# Fitting an antibody to the UPF0125 protein EHM84_08790

How can an antibody cover a greasy surface without stranding the charges beside it? This site on EHM84_08790, a UPF0125 protein from Gammaproteobacteria, posed that problem. Its helices and loops mixed leucines, valines and prolines with glutamates and arginines, which need either water or a polar partner.

Every structure and binding outcome here was predicted by computer rather than measured.

Target sequence: MERPDASRSFVRVVYALPDRQEIVDVAAEPDMSVATAVERSGLVKRFPEIATRPLACAIFGQPAALARKVRPGDRVEILRPLSIDPKEQRRQAAARSRARPKAQ

Starting antibody Fv: VH: EVQLVQSGAEVKKPGESLKISCKGSGYNFAKGGIGWVRQMPGKGLEWMGLILIEYNEIEYSPSFQGQVTISADKSITTAYLQWSSLKASDTAMYYCARAYLERHGALDSWGQGTLVTVSS VL: DIVMTQTPLSSPVTLGQPASISCRSSQSLLYLFNLHYLSWLQQRPGQPPRLLIYEASKRASGVPDRFSGSGAGTDFTLKISRVEAEDVGVYYCMQYVDTPRTFGGGTKVEIK

Predicted complex (target, then binder):
């Protein structure tokens, strides 16, 4: 029986609400994108607003395109519009217009 | 059932302010979204913006950013569209529509529209 | 902005015959969950818009099965299998992938 931190390969997906954080660990797979990690987290089912607006994410506080590949140990944060500075919001919008989500 | 009831038609002069309303019923208003859509006389539809009510999160079309204010009051299940200074080019029909979050923001229920006429 | 192009601009149709409306987007509408974020709206004369189709192909509640949506990527079609008098109006496609959300220019369906 393996401990989670000993042999498991995970990406952590975080959704910060104004009053709390929701955190889900997703099994990491080769070539898994930010978008796929969000989809597999189940957070969109729990918080349907996530898919109602253009999805913006960060990894360790750095903007991350939806097509970007995640690695084990990555912490993917689903951003809310009010938590994004205006300069970063424009960069995220531009990146999204060129990216096609890898959903599987 | 889901209903969106908008405030009545307005006749205004350029430079005047205006706030029109959209009252939702028959669903959990606080957990939903309201979009605003403009239709100029004889023209098609234009998306103005969207408010996600629970946390007061607002998206504006760049064409309307700074031109209007979108807001809501969850205690009376009402969303608002507001101008600080109307122009004649604001003459149009304005619709509110529910962004149905379970369908990823599809506009699935529409108000009856508010006609705004701005003339000198 | 994602540009939505509808054809035809006008579709006069004999009562009981099919109608077909095309919508093309300037970029793919494939998004989260491998779904196409494309809807079709109907606006009857003097009425507000009404949702017919969402996610490219799913009928909204209360919409008759003579309405169907299809397509993928950048090319989408709304079909009315047998046009009825009540189907007269303007039909719009709308993408809800990105901000701003955008509509097609509309297609007027009328009985000839």
């Amino acid at each position: 029986m393996e401990r989670p931190d000993a042999s498991r390969s995970f990406v952590r997906v975080v959704y910060a609400l104004p009053d709390r954080q929701e955190i889900v660990d997703v099994a990491a797979e080769p070539d898994m994108s930010v978008a796929t990690a969000v989809e597999r987290s189940g957070l969109v089912k729990r918080f349907p607003e996530i898919a109602t607006r253009p999805l913006a994410c960060a990894i360790f506080g750095q903007p991350a395109a939806l097509a970007r590949k995640v690695r084990p140990g990555d912490r993917v944060e689903i951003l809310r519009p009010l938590s994004i500075d205006p300069k970063e919001q424009r960069r995220q919008a531009a990146a999204r217009s060129r990216a096609r989500p890898k959903a599987q | 059932e889901v209903q969106l009831v908008q405030s009545g038609a307005e006749v205004k002069k350029p430079g005047e302010s205006l706030k029109i309303s959209c009252k939702g019923s028959g669903y959990n208003f606080a957990k939903g979204g309201i979009g605003w859509v403009r239709q100029m006389p004889g023209k098609g539809l234009e998306w103005m913006g969207l408010i996600l009510i629970e946390y007061n999160e607002i998206e504006y079309s760049p064409s309307f950013q700074g031109q209007v204010t979108i807001s809501a009051d969850k205690s009376i299940t009402t969303a608002y569209l507001q101008w600080s200074s109307l122009k004649a080019s604001d003459t149009a029909m304005y619709y509110c529509a529910r962004a149905y979050l379970e369908r990823h923001g599809a506009l699935d229920s529409w108000g009856q529209g508010t006609l705004v006429t701005v003339s000198s | 902005d994602i540009v939505m192009t509808q054809t035809p601009l006008s579709s006069p149709v004999t009562l009981g015959q099919p109608a077909s409306i095309s919508c093309r987007s300037s970029q793919s509408l494939l998004y989260l969950f491998n779904l196409h974020y494309l809807s079709w709206l109907q606006q009857r004369p003097g009425q507000p818009p009404r949702l017919l189709i969402y996610e490219a192909s799913k009928r909204a509640s209360g919409v008759p099965d003579r309405f169907s949506g299809s397509g993928a990527g950048t090319d989408f079609t709304l079909k009315i299998s047998r046009v009825e008098a009540e189907d007269v109006g303007v039909y719009y496609c709308m993408q809800y992938v990105d901000t701003p959300r955008t509509f097609g220019g509309g297609t007027k369906v009328e009985i000839k």

Numbering runs sequentially along each chain rather than following an antibody scheme. Each trial altered the working design, the best so far, which at first was the starting antibody.

## Trial 1: heavy-chain Leu101Val and His104Leu

With these CDR-H3 mutations, predicted affinity was far lower. Leu101 had rested against target Pro48, Glu49 and Thr52, and His104 against target Ala51. The variant had no reliable placement. Valine's shorter reach may have mattered, but the mutations were not tested separately.

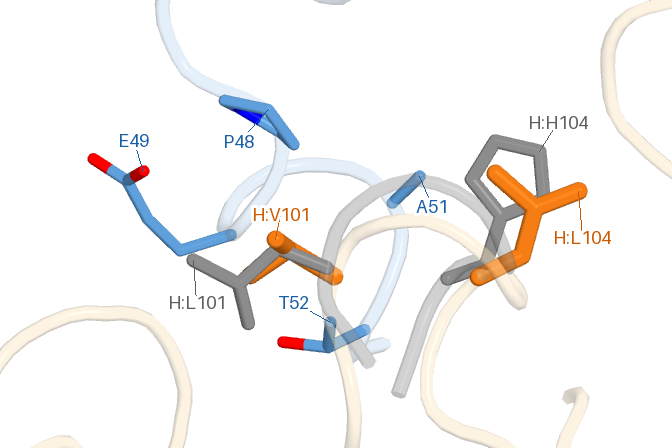
Heavy-chain Leu101Val and His104Leu near target Pro48, Glu49, Ala51 and Thr52, with old side chains gray, new ones orange and target residues blue. Throughout, dashed lines are the polar contacts of just the one model drawn; the text goes by what most predictions agree on, which may be fewer bonds.

## Trial 2: light-chain Leu30Phe

Leu30Phe in CDR-L1 sharply lowered predicted affinity. The leucine had only grazed target Arg100 and Pro101, so its contacts hardly explained why the modelled complex became uncertain. Perhaps the ring disturbed its own loop.

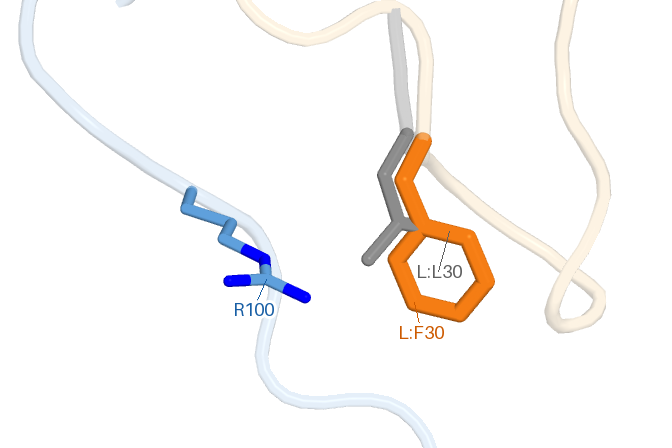
Light-chain Leu30Phe, overlaid on the earlier pose, near target Arg100.

## Trial 3: heavy-chain Tyr55Glu

Predicted affinity was much lower with Tyr55Glu in CDR-H2. The ring had lain against target Leu17, Pro18 and Arg80, and no dependable pose emerged without it. Glutamate could in principle pair with arginine, but probably suited the nonpolar neighbors poorly.

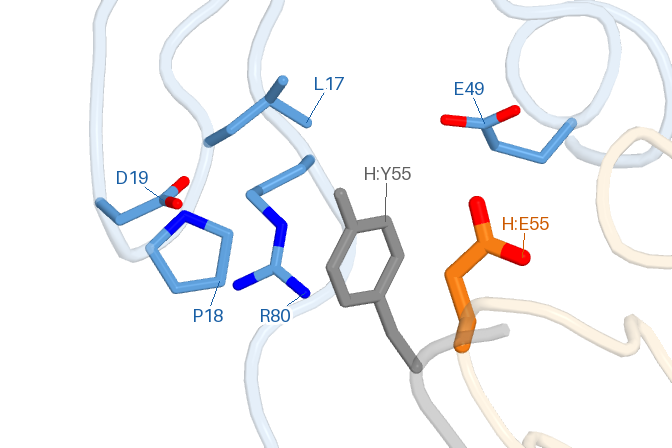
Heavy-chain Tyr55Glu beside target Leu17, Pro18 and Arg80.

## Trial 4: light-chain Arg101Asn

Arg101Asn in CDR-L3 gave far lower predicted affinity. Arginine had hydrogen-bonded to the backbone of target Thr52. Asparagine may have lacked the necessary reach or charge, though the variant's position was too uncertain to tell.

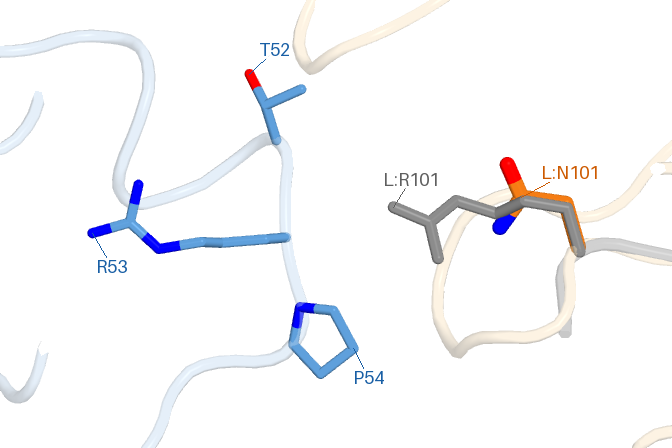
Light-chain Arg101Asn, overlaid on the earlier pose, near target Thr52, Arg53 and Pro54.

## Trial 5: heavy-chain Gly105Tyr

After Gly105Tyr in CDR-H3, predicted affinity was far lower. Glycine had just brushed target Thr52, and the variant could not be placed reliably. The loop may have needed glycine's small size or flexibility.

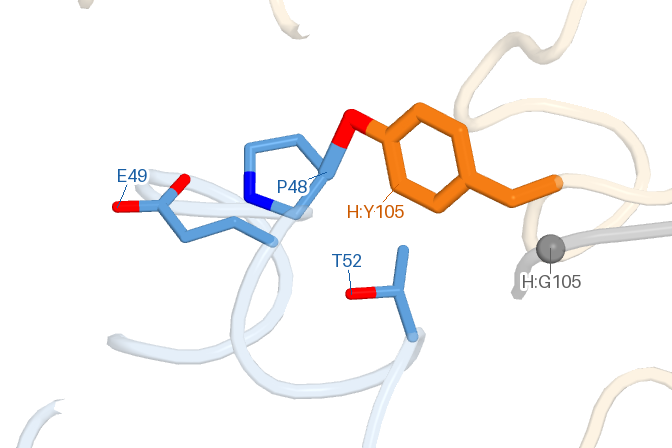
Heavy-chain Gly105Tyr near target Pro48, Glu49 and Thr52.

## Trial 6: light-chain Thr99Val and Arg101Ser

This CDR-L3 pair greatly lowered predicted affinity. Thr99 had skimmed target Pro54, while Arg101 had bonded to the target's Thr52 backbone. No convincing complex remained. Losing arginine could have been enough, judging by trial 4, but valine's share was unknown.

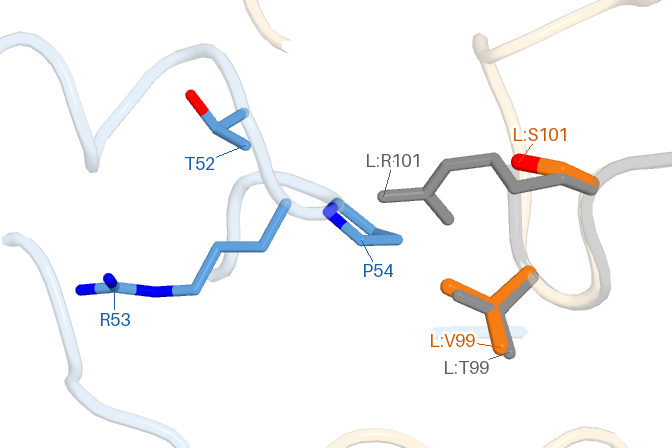
Light-chain Thr99Val and Arg101Ser, overlaid on the earlier pose, near target Thr52, Arg53 and Pro54.

## Trial 7: heavy-chain Leu101His

Leu101His left predicted affinity much lower. Leucine's fit against target Pro48, Glu49 and Thr52 gave way to an uncertain arrangement. A flat, polar ring may have matched this helical surface less well than leucine's hydrocarbon.

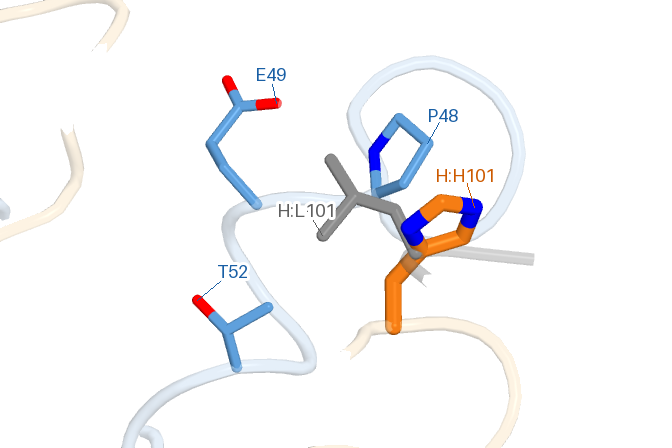
Heavy-chain Leu101His beside target Pro48, Glu49 and Thr52.

## Trial 8: light-chain Tyr31Ala and Thr99Asn

Together, these mutations gave far lower predicted affinity. Tyr31 had hydrogen-bonded to the target's Leu55 backbone and leaned on its Leu66, whereas Thr99 was peripheral. Removing both ring and hydroxyl plausibly explained the lack of a credible pose, though asparagine could have contributed.

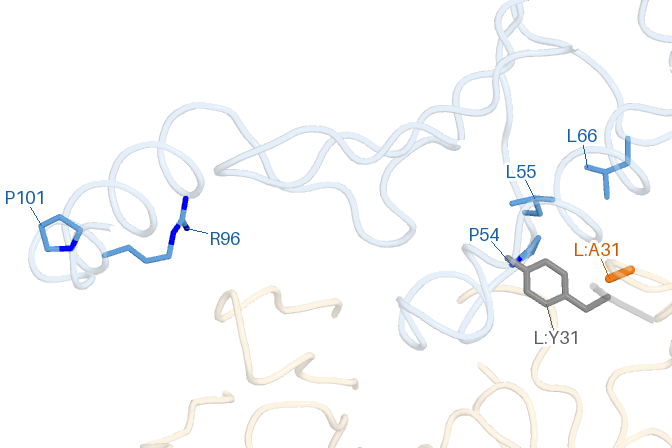
Light-chain Tyr31Ala near target Pro54, Leu55 and Leu66.

## Trial 9: heavy-chain Tyr55Trp and Glu59Trp

With these CDR-H2 tryptophans, predicted affinity was essentially unchanged, and neither was kept. In a shifted pose, Trp55 still met target Pro18 but traded Leu17 and Arg80 for packing and a hydrogen bond with Glu49. Trp59 covered target Arg53, Pro54 and Pro81, where glutamate had made little contact.

Losses elsewhere may have offset these gains: heavy-chain Leu52 left target Arg53, and heavy-chain Glu57 lost its salt bridge to target Arg80.

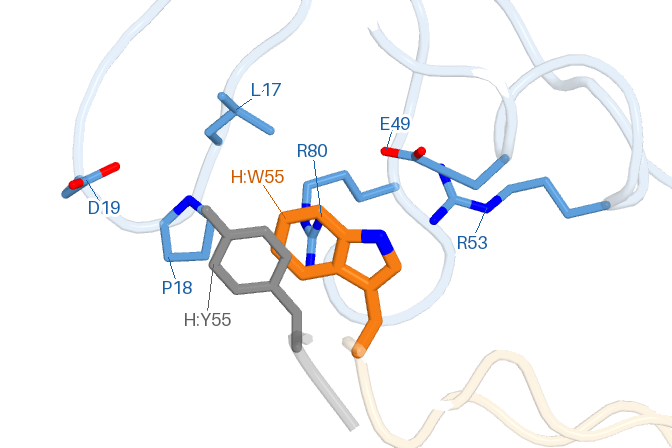
Heavy-chain Tyr55Trp among target Leu17, Pro18, Glu49 and Arg80.

## Trial 10: heavy-chain His104Leu and light-chain Thr99Ile

Predicted affinity came out far lower for this pair. His104 had sat against target Ala51, with Thr99 scarcely reaching target Pro54. Both mutations removed polar groups, but without a trustworthy pose the cause stayed unclear.

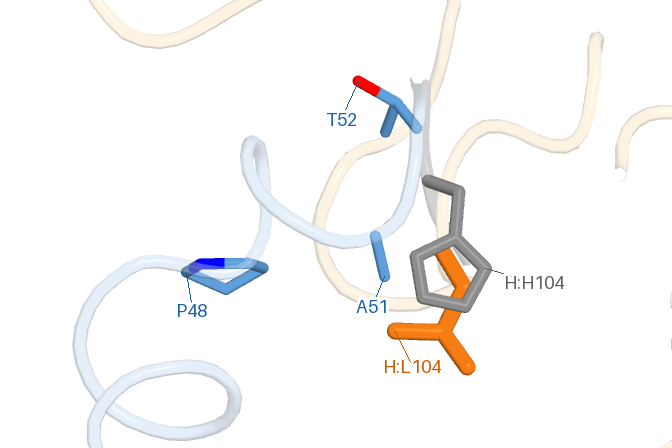
Heavy-chain His104Leu near target Pro48, Ala51 and Thr52.

## Trial 11: light-chain Tyr37Lys

Tyr37Lys in CDR-L1 gave higher predicted affinity and entered the working design. Both side chains only grazed target Ala51, so direct contact did not explain the gain.

The antibody shifted, however. Light-chain Tyr31 exchanged its hydrogen bond to target Leu55 for packing, and light-chain Leu32 gained target Ala35 while leaving Ala51. The benefit may have come from reseating the loop.

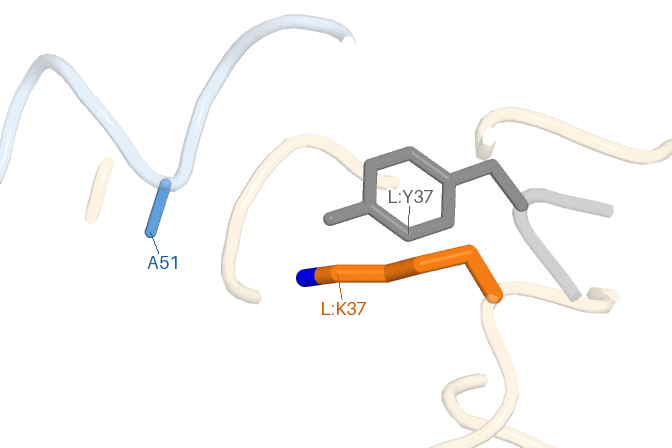
Light-chain Tyr37Lys beside target Ala51.

## Trial 12: light-chain Phe33His and Asp98Ile

These mutations made predicted affinity much lower than the new working design's. Phe33 had nestled against target Glu39 and Val44, with its backbone hydrogen-bonded to that glutamate. As the pose moved, histidine kept only the packing against Glu39, suggesting a poorer nonpolar fit. Light-chain position 98 still just brushed target Pro54, but could have shared the blame.

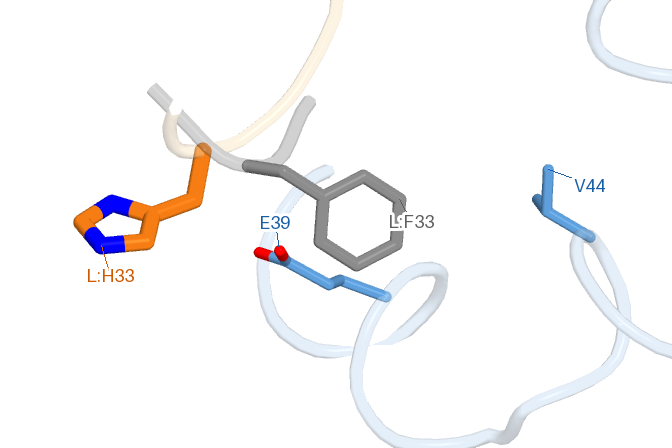
Light-chain Phe33His beside target Glu39 and Val44.

## Trial 13: heavy-chain Glu59Ile and light-chain Leu32Arg

This combination lowered predicted affinity steeply. Glu59 had touched target Pro81, and Leu32 had tucked against target Ala35, Glu39 and Leu55. The variant's placement was unreliable. Arginine may have been too long and polar for that patch, despite the nearby glutamate, although its effect was not isolated.

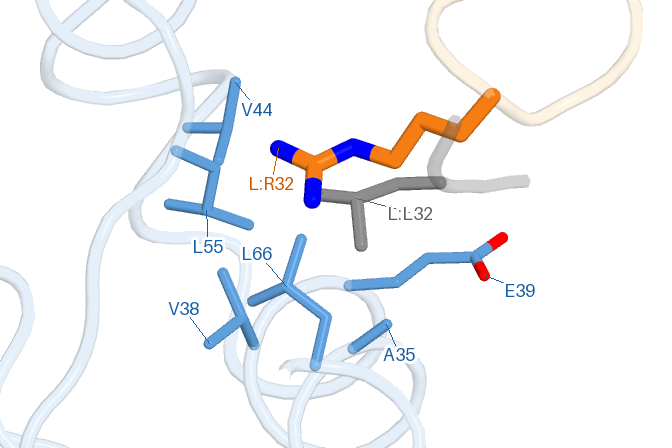
Light-chain Leu32Arg among target Ala35, Val38, Glu39 and Leu55.

## Trial 14: light-chain Leu32Thr and Phe33Val

Predicted affinity was lower with these smaller side chains. Thr32 hydrogen-bonded to target Glu39 but gave up leucine's packing. Val33 still touched target Glu39, without the backbone bond or the contact with Val44. Heavy-chain Leu52 gained target Thr52, while heavy-chain Glu57 left target Pro81. The new contacts apparently could not repay the lost nonpolar coverage.

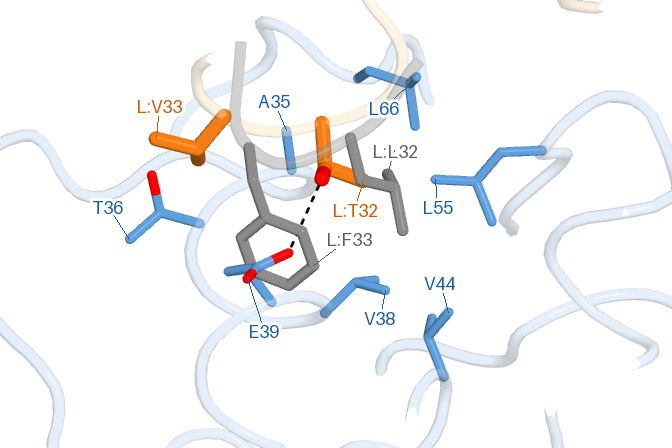
Light-chain Leu32Thr and Phe33Val near target Ala35, Glu39, Val44 and Leu55.

## Trial 15: light-chain Asp98Pro

Asp98Pro in CDR-L3 produced far lower predicted affinity. Aspartate had formed a salt bridge with target Arg96 in the starting antibody, but by now only skimmed target Pro54, as did proline. The pose moved, separating heavy-chain Leu52 from target Arg53 and heavy-chain Glu57 from target Pro81. Proline may have acted indirectly by constraining the loop.

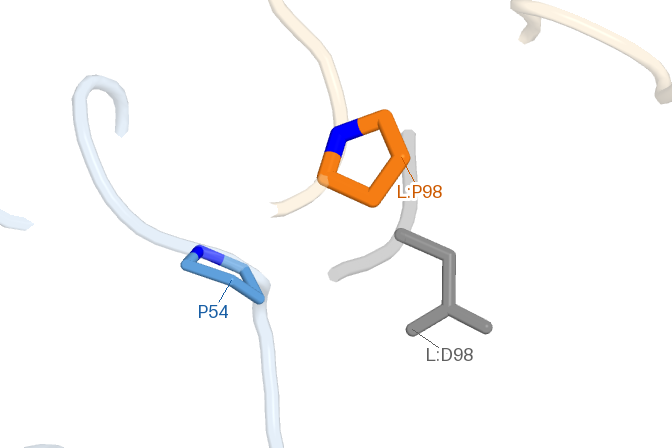
Light-chain Asp98Pro beside target Pro54.

## Trial 16: heavy-chain His104Tyr and light-chain Arg101Ser

The pair yielded lower predicted affinity. Tyr104 settled against target Ala51, which histidine had only grazed in the working design, and a shift brought heavy-chain Tyr55 onto target Glu49. Ser101, however, lost arginine's bond to the target's Thr52 backbone and found no lasting partner. Removing arginine may have outweighed the added packing.

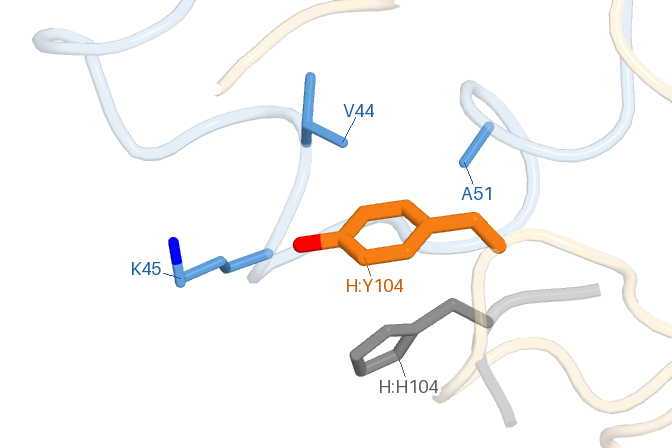
Heavy-chain His104Tyr near target Val44, Lys45 and Ala51, with the old binder overlaid on the new pose.

## Trial 17: heavy-chain Glu57Asp and Tyr100Asp

With these aspartates, predicted affinity was higher, and both were kept. Glu57 had lain along target Arg80, Pro81 and Ser83, forming a salt bridge with Arg80. The shorter Asp57 bridged both target Arg53 and Arg80. Asp100, like the tyrosine before it, hardly reached target Thr52.

As the pose adjusted, heavy-chain Tyr55 gained packing and a hydrogen bond with target Glu49. Heavy-chain Leu101 left target Pro48 and made a backbone hydrogen bond to target Thr52, while light-chain Arg101 lost its bond there. Better charge pairing plausibly helped, but neither mutation could be credited alone.

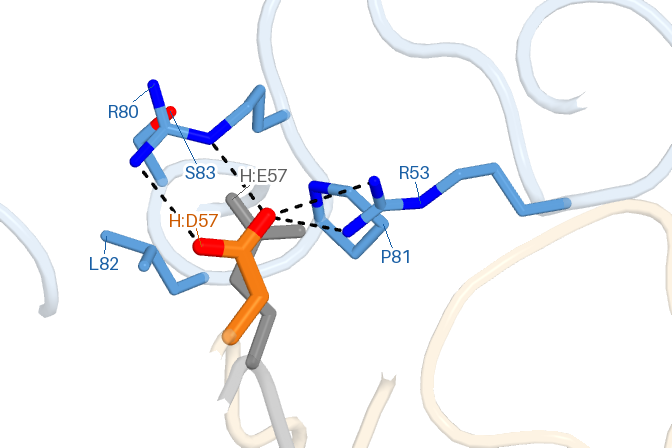
Heavy-chain Glu57Asp among target Arg53, Arg80, Pro81 and Ser83.

## The final design

The best design carried light-chain Tyr37Lys with heavy-chain Glu57Asp and Tyr100Asp. Its predicted affinity was far higher than the starting antibody's, and its interface was confidently modelled.

Final sequence: VH: EVQLVQSGAEVKKPGESLKISCKGSGYNFAKGGIGWVRQMPGKGLEWMGLILIEYNDIEYSPSFQGQVTISADKSITTAYLQWSSLKASDTAMYYCARADLERHGALDSWGQGTLVTVSS VL: DIVMTQTPLSSPVTLGQPASISCRSSQSLLYLFNLHKLSWLQQRPGQPPRLLIYEASKRASGVPDRFSGSGAGTDFTLKISRVEAEDVGVYYCMQYVDTPRTFGGGTKVEIK

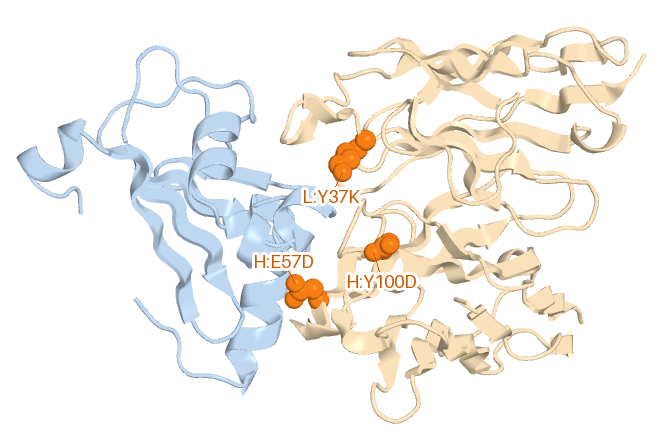
The final complex, with the target pale blue, the binder pale orange and the mutated side chains as orange spheres.

## What this target wants from a binder

On the light chain, the predictions favored substantial nonpolar side chains, Leu32 and Phe33, over the target surface around Ala35, Glu39 and Val44. Beside them, they favored hydrogen-bonding groups for exposed backbone: light-chain Tyr31 ultimately reached target Ile50, Arg53 and Leu55, and light-chain Lys37 reached target Ala51.

On the heavy chain, they favored an aromatic at position 55 against target Pro18, and leucine at 101 beside target Thr52. The best model met target Arg53 and Arg80 with a short acid at heavy-chain 57, introduced alongside Asp100 and flanked by packing from heavy-chain Leu52 and Glu59.

The predictions disfavored added bulk at heavy-chain Gly105 or light-chain Leu30, an acid at heavy-chain 55, proline at light-chain 98, and combinations that made light-chain 32 or 33 smaller or more polar. Every variant replacing light-chain Arg101 also had lower predicted affinity, although its hydrogen bond was absent from the final model. Sparse contact did not mean a residue was safe to change.